A binder at this site faces a surface of mixed chemistry: a lysine-rich helix lies beside acidic loops and strands, with hydrophobic side chains scattered among the charges. The target is a heavy-metal-associated domain-containing protein from Eubacteriales, and the binder is an antibody Fv. All structures and binding outcomes here are computed predictions, and none has been measured.

Target sequence: MQKKFKIEVDCANCAAKIETAIKALPGVKNASVSFMAQKLLLEADDDKFDAVLKDAVKTAKKVEPDFEIEL

Starting design: VH: EVQLVESGGGLVQPGGSLRLSCAASGFLLSFYRIHWVRQAPGKGLEWVASIDLLFDETSYADSVKGRFTISADTSKNTAYLQMNSLRAEDTAVYYCARLPYGRYPPRSGIKHNRRDYWGQGTLVTVSS VL: DIQMTQSPSSLSASVGDRVTITCRASQSISYGLAWYQQKPGKAPKLLIYSASNLQSGVPSRFSGSRSGTDFTLTISSLQPEDFATYYCQQKYYLPYTFGQGTKVEIK

Here is the predicted structure of the unmutated complex.
Amino acid sequence: MQKKFKIEVDCANCAAKIETAIKALPGVKNASVSFMAQKLLLEADDDKFDAVLKDAVKTAKKVEPDFEIEL
Amino acid sequence: EVQLVESGGGLVQPGGSLRLSCAASGFLLSFYRIHWVRQAPGKGLEWVASIDLLFDETSYADSVKGRFTISADTSKNTAYLQMNSLRAEDTAVYYCARLPYGRYPPRSGIKHNRRDYWGQGTLVTVSS
Amino acid sequence: DIQMTQSPSSLSASVGDRVTITCRASQSISYGLAWYQQKPGKAPKLLIYSASNLQSGVPSRFSGSRSGTDFTLTISSLQPEDFATYYCQQKYYLPYTFGQGTKVEIK
Repeated sequence: MQKKFKIEVDCANCAAKIETAIKALPGVKNASVSFMAQKLLLEADDDKFDAVLKDAVKTAKKVEPDFEIEL
Repeated sequence: EVQLVESGGGLVQPGGSLRLSCAASGFLLSFYRIHWVRQAPGKGLEWVASIDLLFDETSYADSVKGRFTISADTSKNTAYLQMNSLRAEDTAVYYCARLPYGRYPPRSGIKHNRRDYWGQGTLVTVSS
Repeated sequence: DIQMTQSPSSLSASVGDRVTITCRASQSISYGLAWYQQKPGKAPKLLIYSASNLQSGVPSRFSGSRSGTDFTLTISSLQPEDFATYYCQQKYYLPYTFGQGTKVEIK
């Protein structure tokens, strides 16, 4: 399953750090975080997607406390 | 659409208990911090408690610590405020809210939709 | 806890006037300040986040600024619908304390 989400990130370096950290999480098949598009793309197996998404959002907020996502 | 609906307010005697509910729709409670904010009649806003299910964190104002407990049931997408040992000064309209973060300015030229969401409020009256 | 000292407690102004409301934090909160408008019988509504950023759908006559621990909400040309109570809130450290509020009355 692959989904795109609207996000709020405040700098390009923050977006790059978030993307790198999300890509390293267990169960992530693909991820991208675009500062210019203000989007998160996340791919994971269907049965694990919700858990992987929660981990991804948690990781993003650790990197950028003001990170927001539209779920 | 995102909505928050409080319920469970009413009249209670000092020393009594009430449980407030905050039913969330249009978003998954597990991903957001939920706050309780109260307003005594004719007075200002007072932050009461928060729960962050993403990080498993709760926090309380000193005025309610030890008496109030915030919790949530993700299967019902609902947050709760258990209020024990109620006092006259706890009389207020109680709001639940989803408030955006905002410690730092966003980068110039990018508009963020950092929207707050509030319920309608539920009145708690503590009176003999 | 961070104390938010808001002033004035109330003011009266005419339509078209420039109105300023201030909040002072008892310690540094960086840009972690929000401004809310509240009308009688309604929940608060976010106007300004991160000290100076206008929330979507809020008229451009509202603006916010920061100088150290001093924060200002400005209404550049007061309108009849701006009759309300305004609150600041710091959102840098829990507990997220509010200012005491400023009631704005239009004459």

HC and LC mark the binder's heavy and light chains, each numbered sequentially rather than by an antibody scheme. At the start, CDR-H1 and CDR-H2 meet the target's helix and C-terminal end, while CDR-H3 runs along its acidic loops and strands. Each variant is compared with the working design, the best one so far.

According to the prediction, HC F31E in CDR-H1 binds far worse than the starting design. The phenylalanine rests against target L53, K54, V57 and L71, whereas the glutamate variant cannot be placed with confidence. A carboxylate is probably a poor match for this largely hydrophobic patch, even with a lysine nearby.

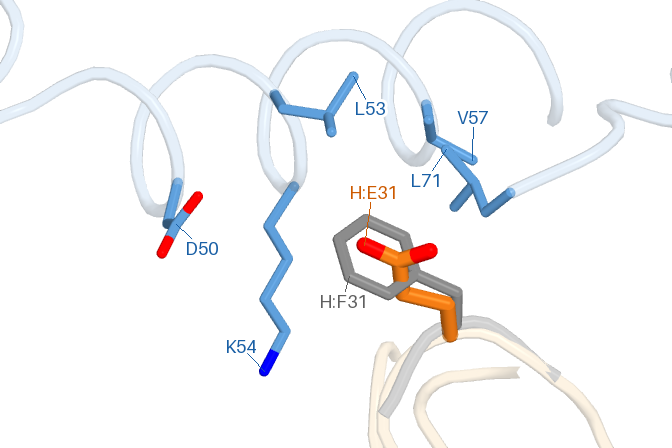
HC F31E laid onto the earlier pose, with the old side chain gray, the new one orange, and target D50, L53, K54, V57 and L71 blue. These views use one predicted model apiece and draw its polar contacts as dashes; the discussion ignores those that don't recur across predictions.

HC G102I in CDR-H3 is likely to bind about as well as the working design. Both residues only graze target D66, so the added bulk finds little to cover. Neighboring HC Y101 trades its contacts with target K61, D66 and E68 for packing against P65.

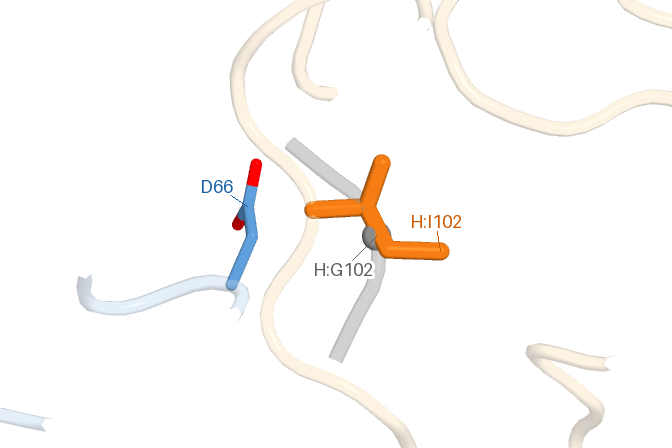
HC G102I beside target D66.

The predicted effect of HC R114K in CDR-H3 is neutral. Arginine forms salt bridges with target E8 and D10 and a hydrogen bond to the D66 backbone. Lysine keeps the E8 bridge and the backbone bond, which suggests that the D10 bridge is dispensable.

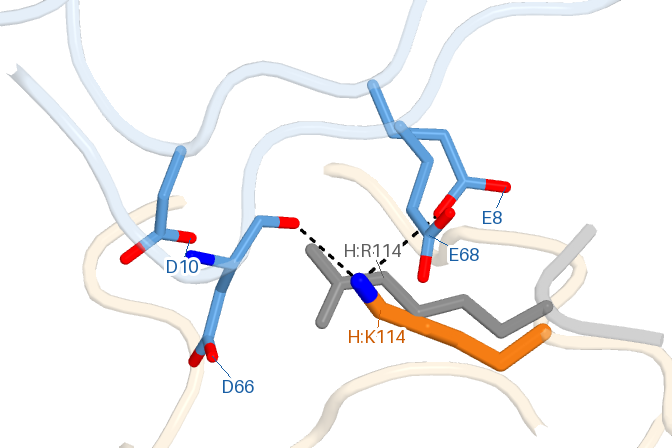
HC R114K with target E8, D10, D66 and E68.

With HC G26T in CDR-H1, modelled affinity is preserved. This position lies at the rim of the interface, where glycine and threonine alike merely brush target L71.

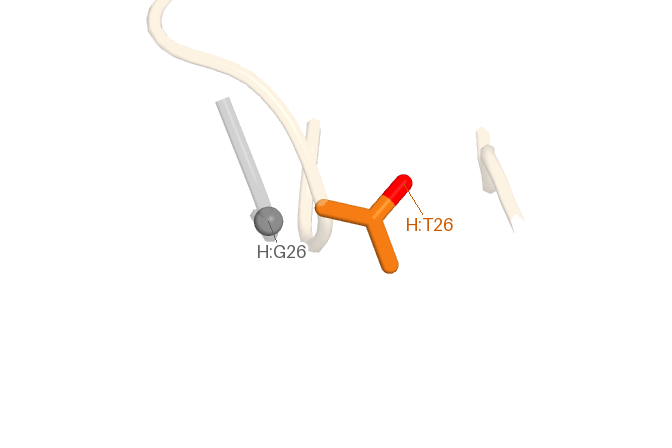
HC G26T, with no target residue close enough to draw.

HC Y101F in CDR-H3 is predicted to bind much like the working design. Without the hydroxyl, the ring shifts from target K61 to P65, while the packing against D66 and the backbone hydrogen bond to E68 remain. The hydroxyl appears to contribute little.

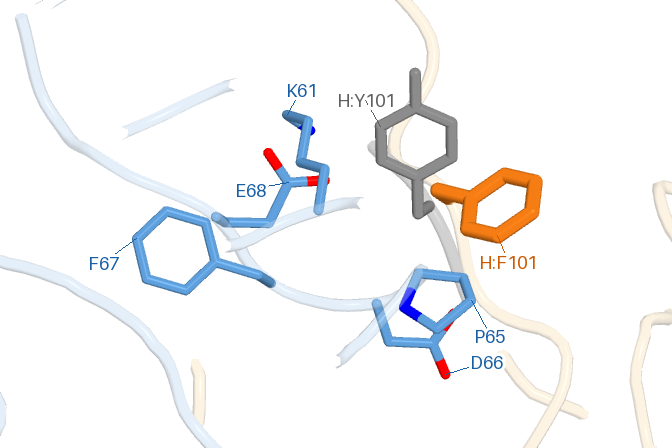
HC Y101F with target K61, P65, D66, F67 and E68.

HC S30F in CDR-H1 is expected to bind more tightly, and this variant becomes the working design. Serine hardly reaches target K54, but phenylalanine packs against it, plausibly using the lysine's methylene chain as a hydrophobic surface. Elsewhere, HC L28 gains contact with target L71 and HC R107 forms a salt bridge with target E64, while HC Y101 loses its packing against target K61.

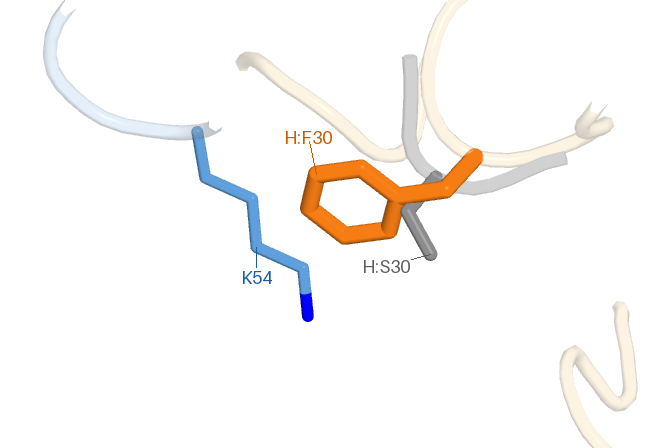
HC S30F beside target K54.

The computed effect of HC Y101L is strongly favorable, and it is carried forward with S30F. In the S30F background, tyrosine only skims target K61, P65, D66 and E68, whereas leucine settles against P65. New hydrogen bonds link the HC F31 backbone to target K61, the HC G102 backbone to target D66, and HC H112 to target D10. Some contacts lapse, including the recent gains at HC L28 and R107. Since phenylalanine made no difference earlier, a smaller, aliphatic side chain may be what lets the loop seat better, though the two were tried in different backgrounds.

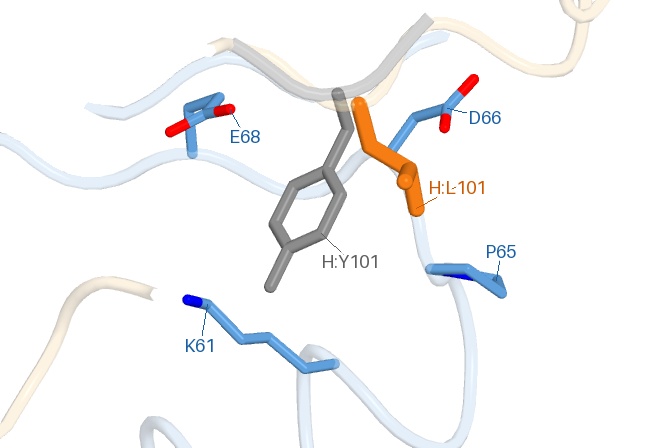
HC Y101L with target K61, P65, D66 and E68.

With LC N53T in CDR-L2, predicted affinity holds level. Neither asparagine nor threonine makes lasting contact with the target, consistent with an interface built from the heavy chain.

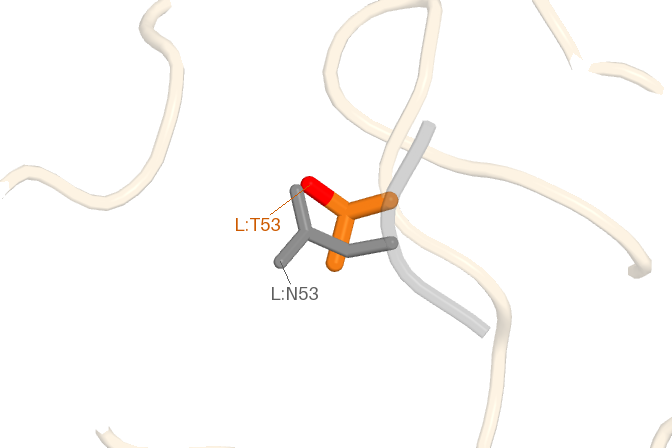
LC N53T, with no target residue near enough to show.

According to the prediction, HC P100F in CDR-H3 binds better, and the substitution joins the working design. Proline makes only glancing contact with target E68, while phenylalanine lies against D66. Target E68 also gains packing from HC Y32 and a salt bridge from HC R98. HC L28 regains its packing against target L71, although CDR-H1 gives up hydrogen bonds to the L71 backbone and contact with target L53. The benefit could come from the ring itself, from releasing proline's backbone constraint, or from both.

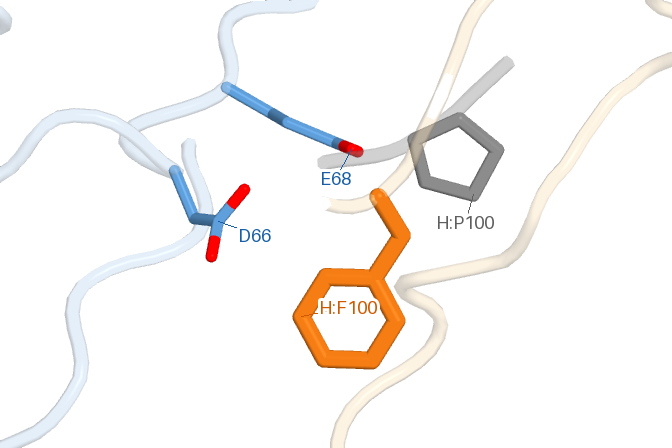
HC P100F with target D66 and E68.

HC L54P in CDR-H2 is expected to bind far more weakly than the working design. Leucine spans K54, V57 and K58 on the target helix, and proline reaches only K58. Reduced hydrophobic coverage is a likely cause, and proline may also distort the loop.

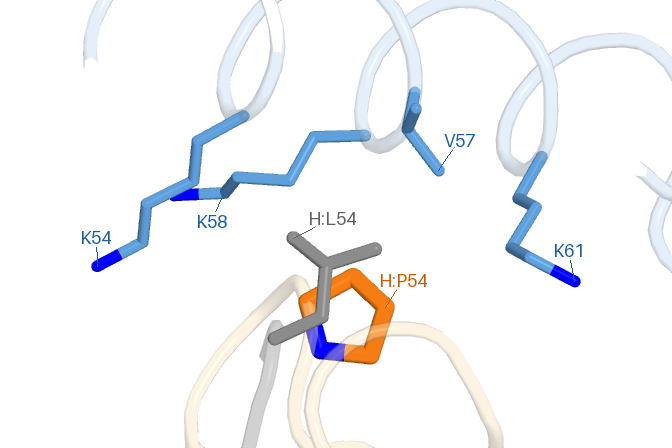
HC L54P with target K54, V57, K58 and K61.

The modelled effect of HC S108P in CDR-H3 is negligible. Serine hydrogen-bonds to the backbone of target D10, whereas proline has no stable target contact, and the HC R107 backbone also loses its bond to D10. A salt bridge gained between HC R114 and target D10 may compensate.

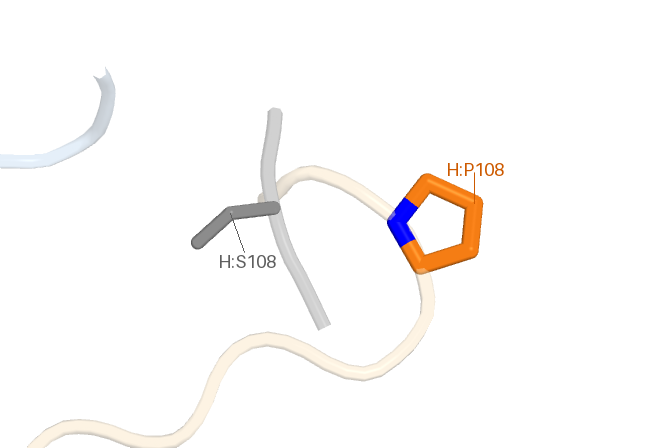
HC S108P with the old binder laid onto the new pose and no target residue close enough to draw.

With HC S108R, expected affinity stays about the same. Arginine gives up the hydrogen bond to target D10 and only brushes target F35. No new contact appears elsewhere, so the simpler reading of both variants is that the serine's bond adds little.

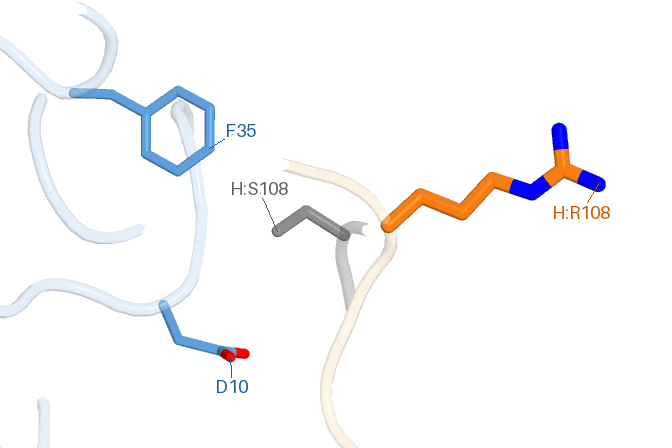
HC S108R with target D10 and F35.

HC F100Q is predicted to bind far worse than the working design. Glutamine loses the ring's packing against target D66 and finds no lasting partner. The contacts of HC Y32 and R98 with target E68 disappear too, as does the HC L101 backbone bond to target D66. Because glutamine also lacks proline's constraint, the earlier gain probably depends on the bulky hydrophobic ring, which may organize its neighbors.

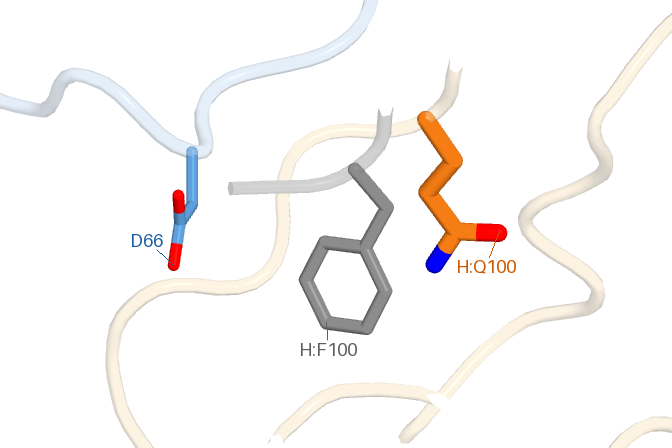
HC F100Q beside target D66.

HC L54R is expected to bind much less tightly than the working design. Leucine covers target K54, V57 and K58, but the arginine variant yields no reliable pose, so its contacts cannot explain the result. A positive charge among the helix's lysines is plausibly repelled, and, like proline, arginine removes a well-fitted hydrophobic side chain.

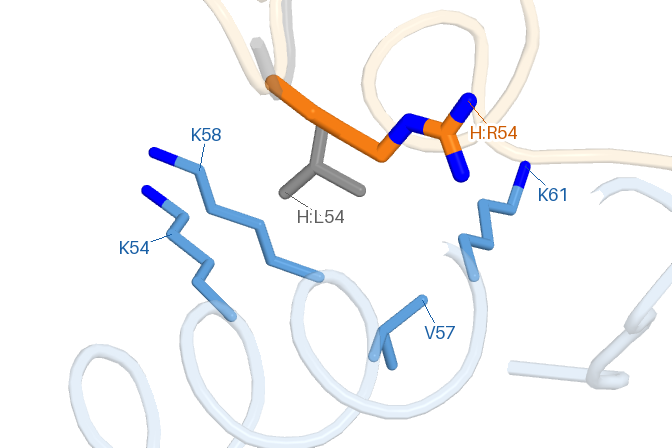
HC L54R laid onto the earlier pose, with target K54, V57, K58 and K61.

The predicted effect of HC F31I is unfavorable. Isoleucine keeps the backbone hydrogen bond to target K61 and the packing against L71, but loses the ring's contacts with K54 and V57. Taken with the glutamate result, this suggests that the position needs reach as well as hydrophobicity.

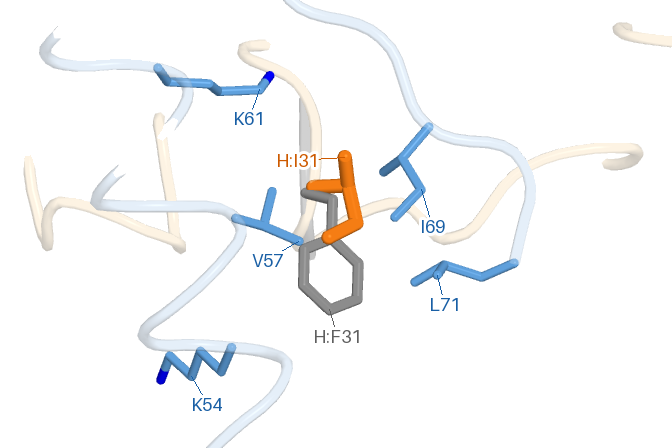
HC F31I with target K54, V57, K61, I69 and L71.

The best design overall is HC S30F/P100F/Y101L, with the light chain unchanged. It is predicted to bind far better than the starting design, and its interface is modelled with confidence.

Final design: VH: EVQLVESGGGLVQPGGSLRLSCAASGFLLFFYRIHWVRQAPGKGLEWVASIDLLFDETSYADSVKGRFTISADTSKNTAYLQMNSLRAEDTAVYYCARLFLGRYPPRSGIKHNRRDYWGQGTLVTVSS VL: DIQMTQSPSSLSASVGDRVTITCRASQSISYGLAWYQQKPGKAPKLLIYSASNLQSGVPSRFSGSRSGTDFTLTISSLQPEDFATYYCQQKYYLPYTFGQGTKVEIK

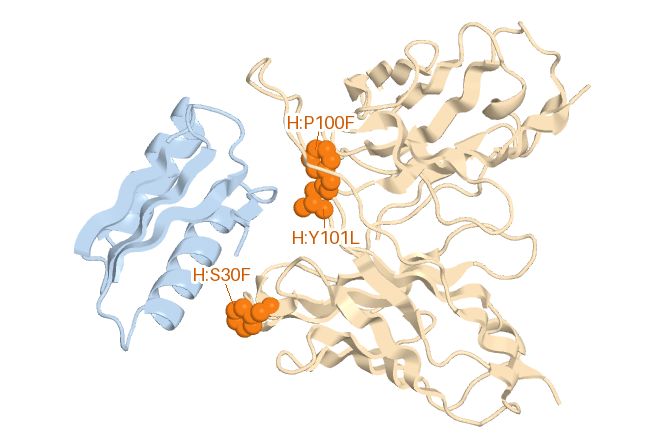
The final complex, with the target pale blue, the binder pale orange and the side chains of HC S30F/P100F/Y101L as orange spheres.

For all the charge on this target, the predictions favor well-fitted hydrophobic side chains. Along the target helix, they favor phenylalanine at HC 30 and 31 and leucine at HC 54, which together cover target K54, V57, K58 and the nearby L71. HC F55 extends that coverage to target K61 and K62, though it was never varied. At the target's P65–D66 loop, they favor an aromatic ring at HC 100 and the smaller leucine at HC 101. This pairing comes with backbone hydrogen bonds from HC L101 and G102 to target D66 and a salt bridge from HC R98 to target E68. Either arginine or lysine serves at HC 114, facing the acidic residues.

The predictions disfavor glutamate or the shorter isoleucine at HC 31, proline or arginine at HC 54, and glutamine at HC 100. The substitutions tried at HC 26, 102 and 108 and at LC 53 are tolerated but bring no predicted gain.